Minibinder design against a Bifidobacterium GIY-YIG nuclease family protein

The target is a GIY-YIG nuclease family protein from Bifidobacterium, or possibly one domain of it. Its binding site spans strands, helices and connecting loops, with a mix of aromatic, aliphatic and charged side chains.

Target sequence: MIWENDKASWKNTLSRQQGVYIITNTDNGKLYVGSATGRNGIYQRWQDYIRDGHGNDTGLIAIVKQHGLEYVQTHFRYTLLEHYDFTVPKDVVLARESYWKEALDTRKHGYNGN

Starting minibinder, 65 residues: MSEEELAILRAKRILEAIEKGEAKPLPIPGKNAQIVELNGEDYLLEKNKDGKFDRATKLKRLTPF

Backbone model:
């Protein structure tokens, strides 16, 4: 489901949701599949990426090291694939993350290590 | 019309648009899914069990800013 609310409204929604998402490097078309299962939801996880460029993900750390923070902030685009309320066990969400890594082949052609 | 039938119809339109050069798949395709841009919108195009792209879901770009 894609949200069409203003920024303040979708911030509140994404703070209350787990989910699976993609980060697209618009410079080269490569993808990173990630998930958010933490207590502050998808919004906080995406703020981590904005803050340091990589959210401590190994494949993204390498890009920030090679190209710098401004490159990542300029070229990374965030797209939500699936979202779940917190009554859904996190193992279900993590299994969906693994599914999308396989479906989008990001281990071979994207930025996912495992 | 069911949601599955709508997704199938959408995929036909996306595939046709790719063939006409109007839609832009990302340069690196996925294994069983791919992202396609058409008219400033992103679509998730997925394969069925027979390996054919046959359904599409409209995605929303969300910026954290």
């Amino acid at each position: 489901m894609i949200w069409e609310n203003d920024k303040a409204s979708w911030k509140n929604t994404l703070s209350r949701q787990q989910g699976v998402y993609i980060i697209t490097n618009t410079d080269n078309g490569k993808l990173y599949v990630g998930s958010a299962t933490g207590r502050n939801g998808i919004y906080q996880r995406w703020q981590d990426y904005i803050r340091d460029g990589h959210g401590n993900d190994t494949g993204l750390i390498a890009i920030v090291k090679q190209h710098g923070l401004e490159y990542v902030q300029t070229h990374f685009r965030y797209t939500l694939l699936e979202h779940y309320d917190f009554t859904v066990p996190k193992d279900v969400v993590l299994a969906r993350e693994s599914y999308w890594k396989e479906a989008l082949d990001t281990r071979k052609h994207g930025y996912n290590g495992n | 019309m069911s949601e599955e039938e709508l997704a199938i119809l959408r995929a036909k339109r996306i595939l046709e648009a790719i063939e006409k050069g109007e839609a832009k798949p990302l340069p690196i395709p996925g294994k069983n899914a791919q992202i396609v841009e058409l008219n400033g919108e992103d679509y998730l195009l997925e394969k069925n069990k027979d390996g054919k792209f046959d359904r599409a879901t409209k995605l929303k770009r969300l910026t954290p800013f």

All structures and outcomes here are computed predictions, plausible but untested by experiment. Each round makes one or more swaps in the baseline, the best binder so far.

Round 1 makes P27S, and the result is expected to be a much stronger binder. The loop proline rests on target Gly29, whereas serine lies against target Leu31, and neighboring binder Ile28 gains a backbone hydrogen bond with Gly29. Removing the rigid proline ring probably lets the loop settle into this pairing. The swap joins the baseline.

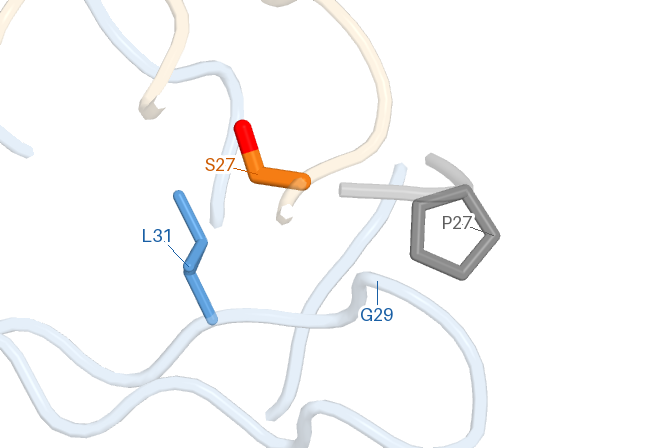
P27S beside target Gly29 and Leu31, with the old binder overlaid on the new pose, the old side chain gray, the new one orange and target residues blue. Here and below, any dashes link polar atoms that lie close in one sampled model; a bond that most other predictions lack is treated as absent in the text.

Round 2, I18M, leaves predicted binding about the same. Neither side chain at this position in the binder's first helix keeps a contact with the target, and isoleucine stays.

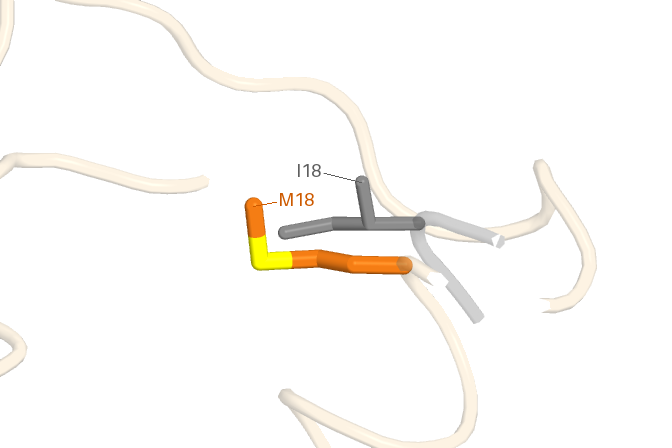
I18M, with no target residue near enough to draw.

In round 3, T63I is expected to give a comparable binder. Both side chains only graze target Trp46 from the binder's tail loop, so the added hydrophobic surface seems to go unused. Threonine is retained.

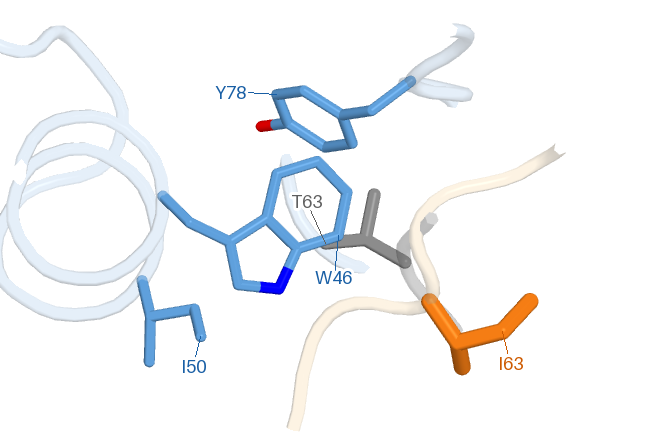
T63I with target Trp46, Ile50 and Tyr78.

Round 4 tries L44F+R61I, expected to be a much weaker binder. In the baseline, binder Leu44 reaches from a strand to target Leu81 and Trp100, while binder Arg61 lies along target Arg77 and Thr79. The variant cannot be placed reliably and is dropped. A bulky ring or a branched side chain may fit poorly, but neither swap can be singled out.

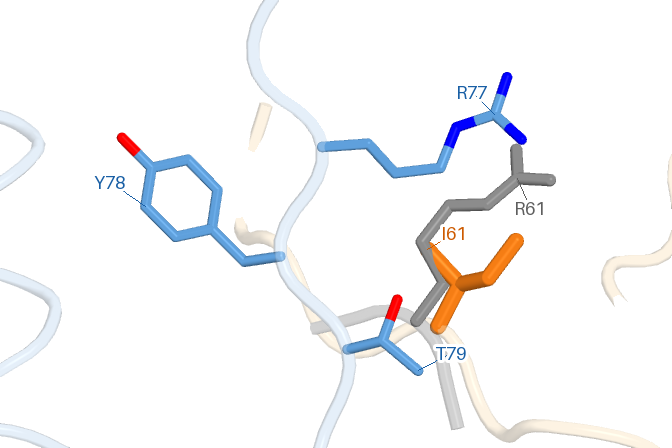
R61I with target Arg77, Tyr78 and Thr79.

With N32K+L38F, round 5 is expected to yield a stronger binder. Lysine keeps asparagine's packing and backbone hydrogen bond with target Ala103, and binder position 38 makes no lasting contact either way. The contacts do not explain the gain. Both swaps carry forward.

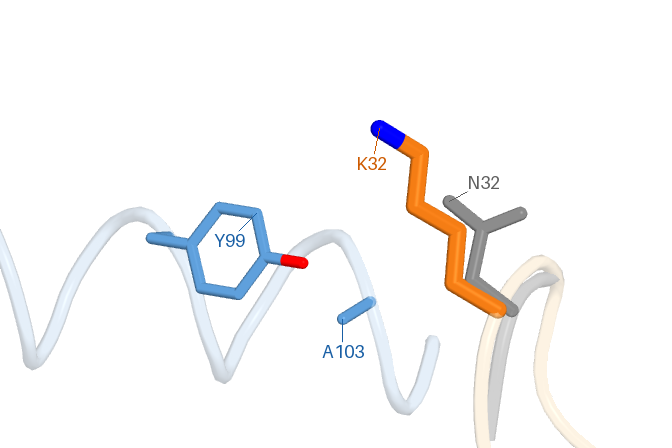
N32K with target Tyr99 and Ala103.

Round 6 makes A33I, and a far weaker binder is expected. This strand alanine sits against target Leu104 while its backbone bonds to that of Ala103. With isoleucine, no dependable bound arrangement emerges, suggesting too little room for a branched side chain where the backbones meet. Alanine stays.

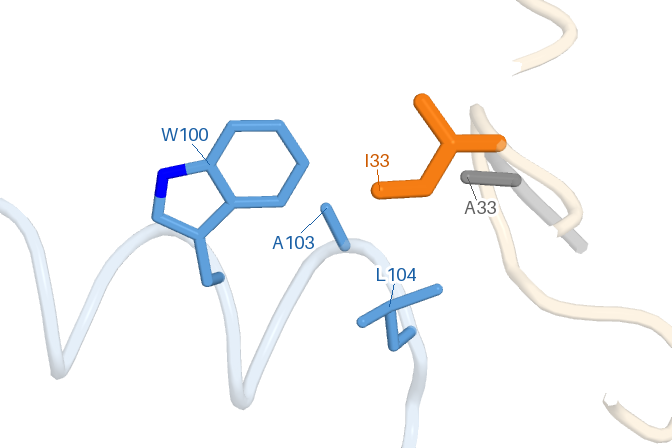
A33I with target Trp100, Ala103 and Leu104.

Round 7, D54S+K60I, is expected to bind about as well as the baseline. Binder position 54 has no steady contact before or after. Isoleucine keeps lysine's backbone bond to target Leu80 and adds packing on Trp3 and Leu80, while binder Ile35 loses target Ile22. Neither swap is kept.

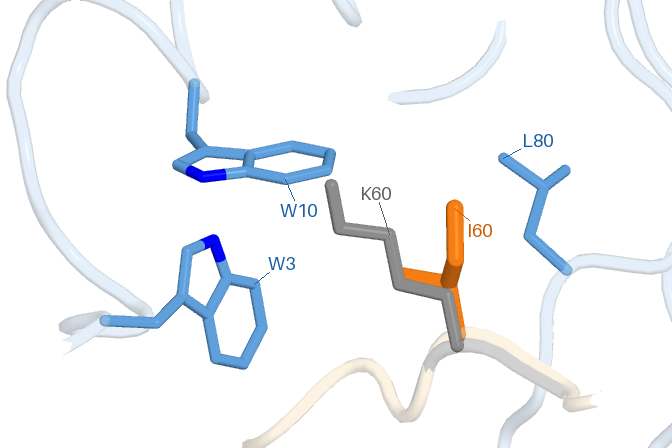
K60I with target Trp3, Trp10 and Leu80.

Round 8 takes K60I alone, with no real change in predicted binding. Isoleucine again touches target Leu80, and binder Leu59 picks up target Leu81. This extra hydrophobic contact appears insufficient by itself, and the baseline stands.

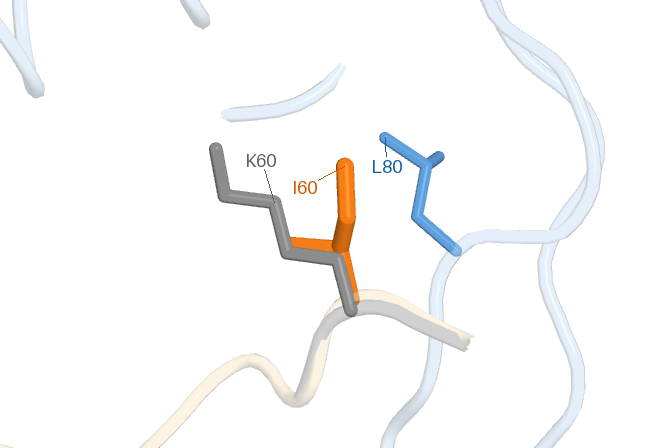
K60I with target Leu80.

L44A+K60R+L62T, in round 9, is expected to make a much weaker binder. Binder Ala44 still meets target Trp100 but no longer reaches Leu81. Binder Thr62 keeps the backbone bond to target Tyr78 but trades packing there for Trp10, and binder Arg60 adds contact with target Trp3. Shrinking two leucines plausibly leaves hydrophobic surface poorly covered, though the effects cannot be separated. All three swaps are discarded.

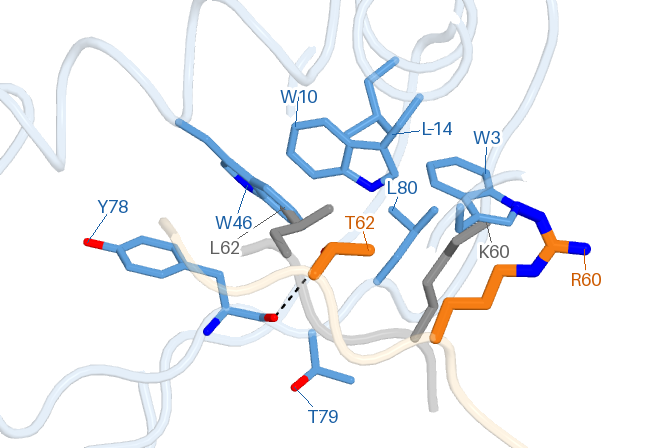
L62T and K60R with target residues including Trp3, Trp10, Trp46, Tyr78 and Leu80.

Round 10 pairs K32L+R61M, for an expected binder of similar strength. Binder Leu32 adds contact with target Tyr99. Methionine covers target Arg77 and Thr79 as arginine does, without bringing two positive charges together. That repulsion may therefore matter little, and the baseline is unchanged.

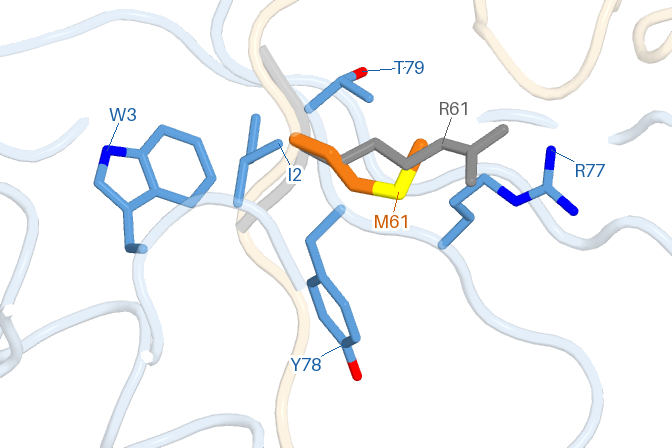
R61M with target Ile2, Trp3, Arg77, Tyr78 and Thr79.

In round 11, L26S+R61S is expected to produce a far weaker binder. Binder position 26 only brushes the target in either form. Binder Ser61 still touches target Arg77 and Thr79 and adds a hydrogen bond to Thr79, but binder Leu44 and Leu62 lose their packing on target Leu81 and Tyr78, respectively. Those losses may outweigh the new contacts. The pair is set aside.

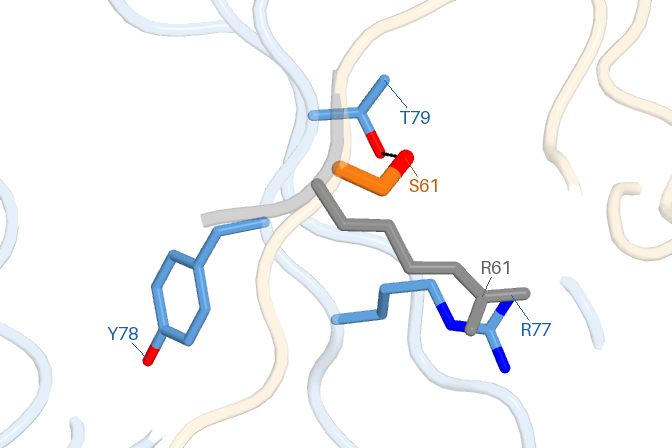
R61S with target Arg77, Tyr78 and Thr79.

Round 12 brings K60Y+T63D, and predicted binding holds roughly level. The tyrosine reaches target Ile2, and the aspartate hydrogen bonds to the backbone of target Tyr78. The binder's tail gains packing while its Leu44 and Leu62 lose some, perhaps an even trade. The baseline remains.

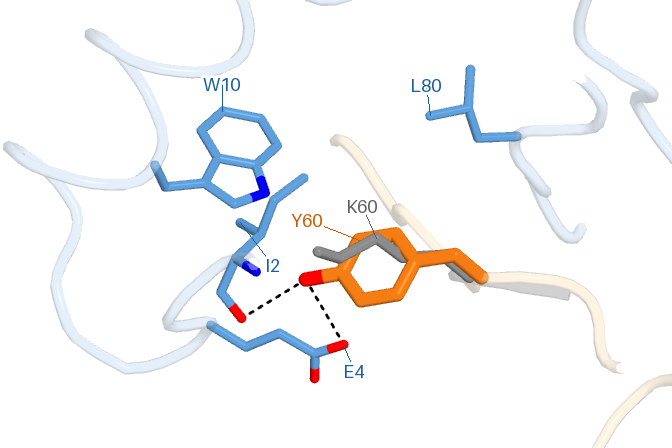
K60Y with target Ile2, Glu4, Trp10 and Leu80.

Round 13 combines A7K+K60L+F65W and is expected to give a stronger binder. Where the terminal phenylalanine touches target Lys7, tryptophan lies among target Ile50, Val72, Gln73 and Tyr78 and hydrogen bonds to the Gln73 backbone. Its broad ring and NH donor suit such a patch. Binder Leu60 adds packing on target Leu80, binder Thr63 now bonds to the target's Tyr78 backbone, and binder position 7 stays out of contact. Tryptophan looks the likeliest contributor, but it is not tested alone. All three enter the baseline.

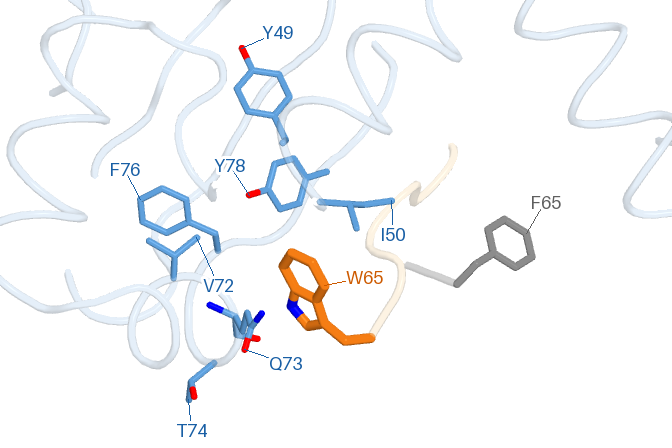
F65W, with the old binder overlaid on the new pose, among target residues including Ile50, Val72, Gln73 and Tyr78.

Round 14 tests R61Y, expected to be a weaker binder. Tyrosine keeps contact with target Arg77 and Thr79 and removes the like-charge pairing, but binder Thr63 loses its bond to target Tyr78. Together with the earlier variants, this suggests that position 61 prefers a long, flexible side chain. Arginine stays.

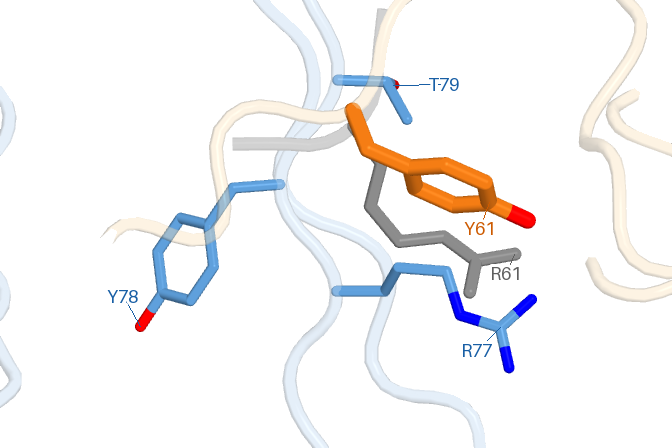
R61Y with target Arg77, Tyr78 and Thr79.

From Q34E+F38I+L62I in round 15, a much weaker binder is expected. Binder positions 34 and 38 have little or no target contact. Isoleucine at 62 exchanges target Leu14 for Trp3 and Trp10 and loses a backbone hydrogen bond to Trp46, while binder Lys31 loses hydrogen bonds to target Glu102 and Asp105. Branching near the backbone may fit poorly at 62, as with threonine, though neither case is isolated. The swaps are dropped.

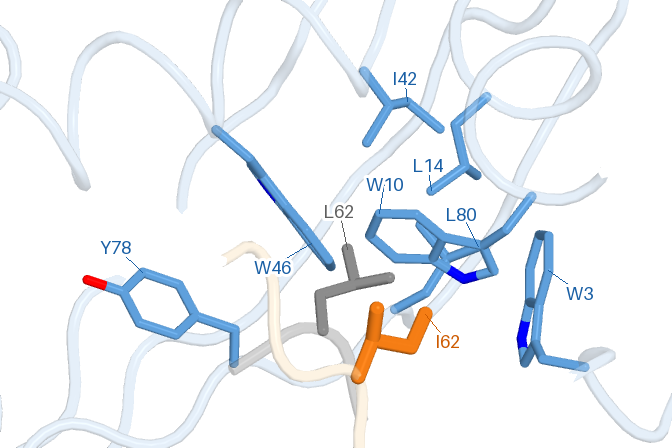
L62I with target residues including Trp3, Trp10, Leu14, Trp46 and Tyr78.

Round 16, K32E+T63S+W65F, is expected to be a weaker binder. Phenylalanine gives up tryptophan's contact with target Val72 and cannot donate the hydrogen bond to Gln73, while serine loses threonine's hold on target Tyr78. Glutamate keeps the contacts with target Ala103, but its charge may sit badly near target Glu102 and Asp105. Any of these could contribute, and none is kept.

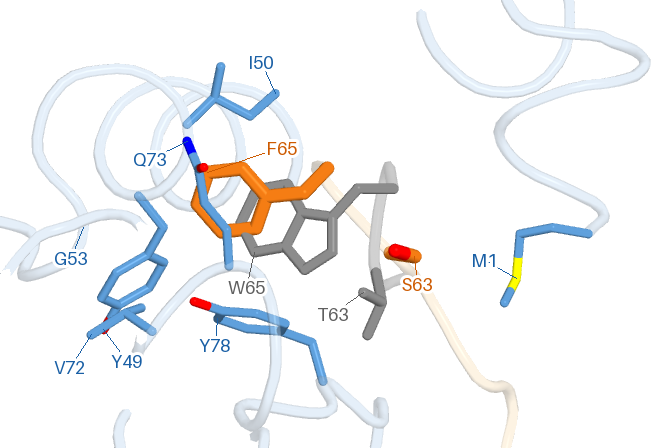
W65F and T63S with target residues including Ile50, Val72, Gln73 and Tyr78.

Round 17 makes L26F+A33V, and the design is expected to be a far weaker binder. Phenylalanine gains packing on target Thr24 and Arg77. Valine touches more of the target than alanine but loses the backbone bond to target Ala103, and binder Lys31 loses its salt bridge to target Asp105. As with A33I, added bulk probably pushes the backbones apart, although L26F may share the blame. The baseline stands.

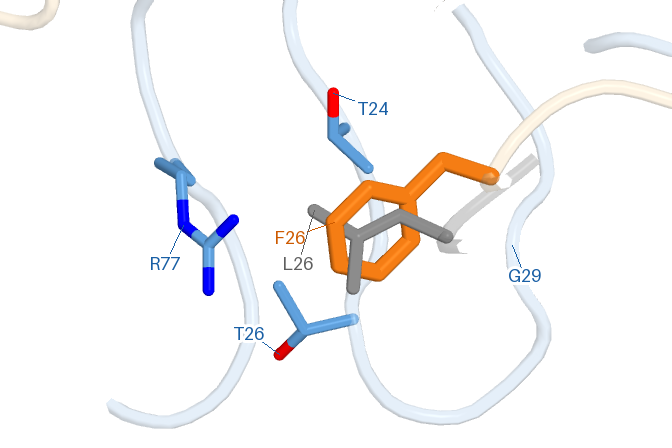
L26F with target Thr24, Thr26, Gly29 and Arg77.

The best design overall comes from round 13 and carries A7K+P27S+N32K+L38F+K60L+F65W. It is expected to be a much stronger binder than the start, and its interface is predicted with confidence.

Final sequence: MSEEELKILRAKRILEAIEKGEAKPLSIPGKKAQIVEFNGEDYLLEKNKDGKFDRATKLLRLTPW

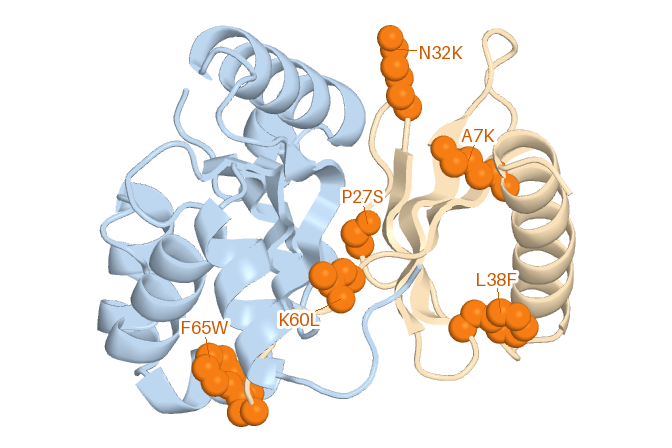
The final complex, with the target pale blue, the binder pale orange and side chains that differ from the start as orange spheres.

The predictions favor a binder that pairs its backbone with the target's: binder Ile28 with target Gly29, binder residues 31 to 33 with target Ala103, and binder Leu60 and Leu62 with target Leu80 and Tyr78. Serine rather than proline at binder position 27 and a small alanine at 33 appear to permit this close approach, while binder Lys31 meets the target's acidic Glu102 and Asp105.

Around those bonds, the favored binder has leucines at 44 and 62 on hydrophobic patches, a long flexible side chain at 61, and Thr63 and Trp65 around target Tyr78, though much of this rests on combined swaps. Position 60 tolerates several side chains. The predictions argue against added bulk at 33 and tyrosine at 61 and, less certainly, against resizing 44 or placing short or beta-branched residues at 61 and 62.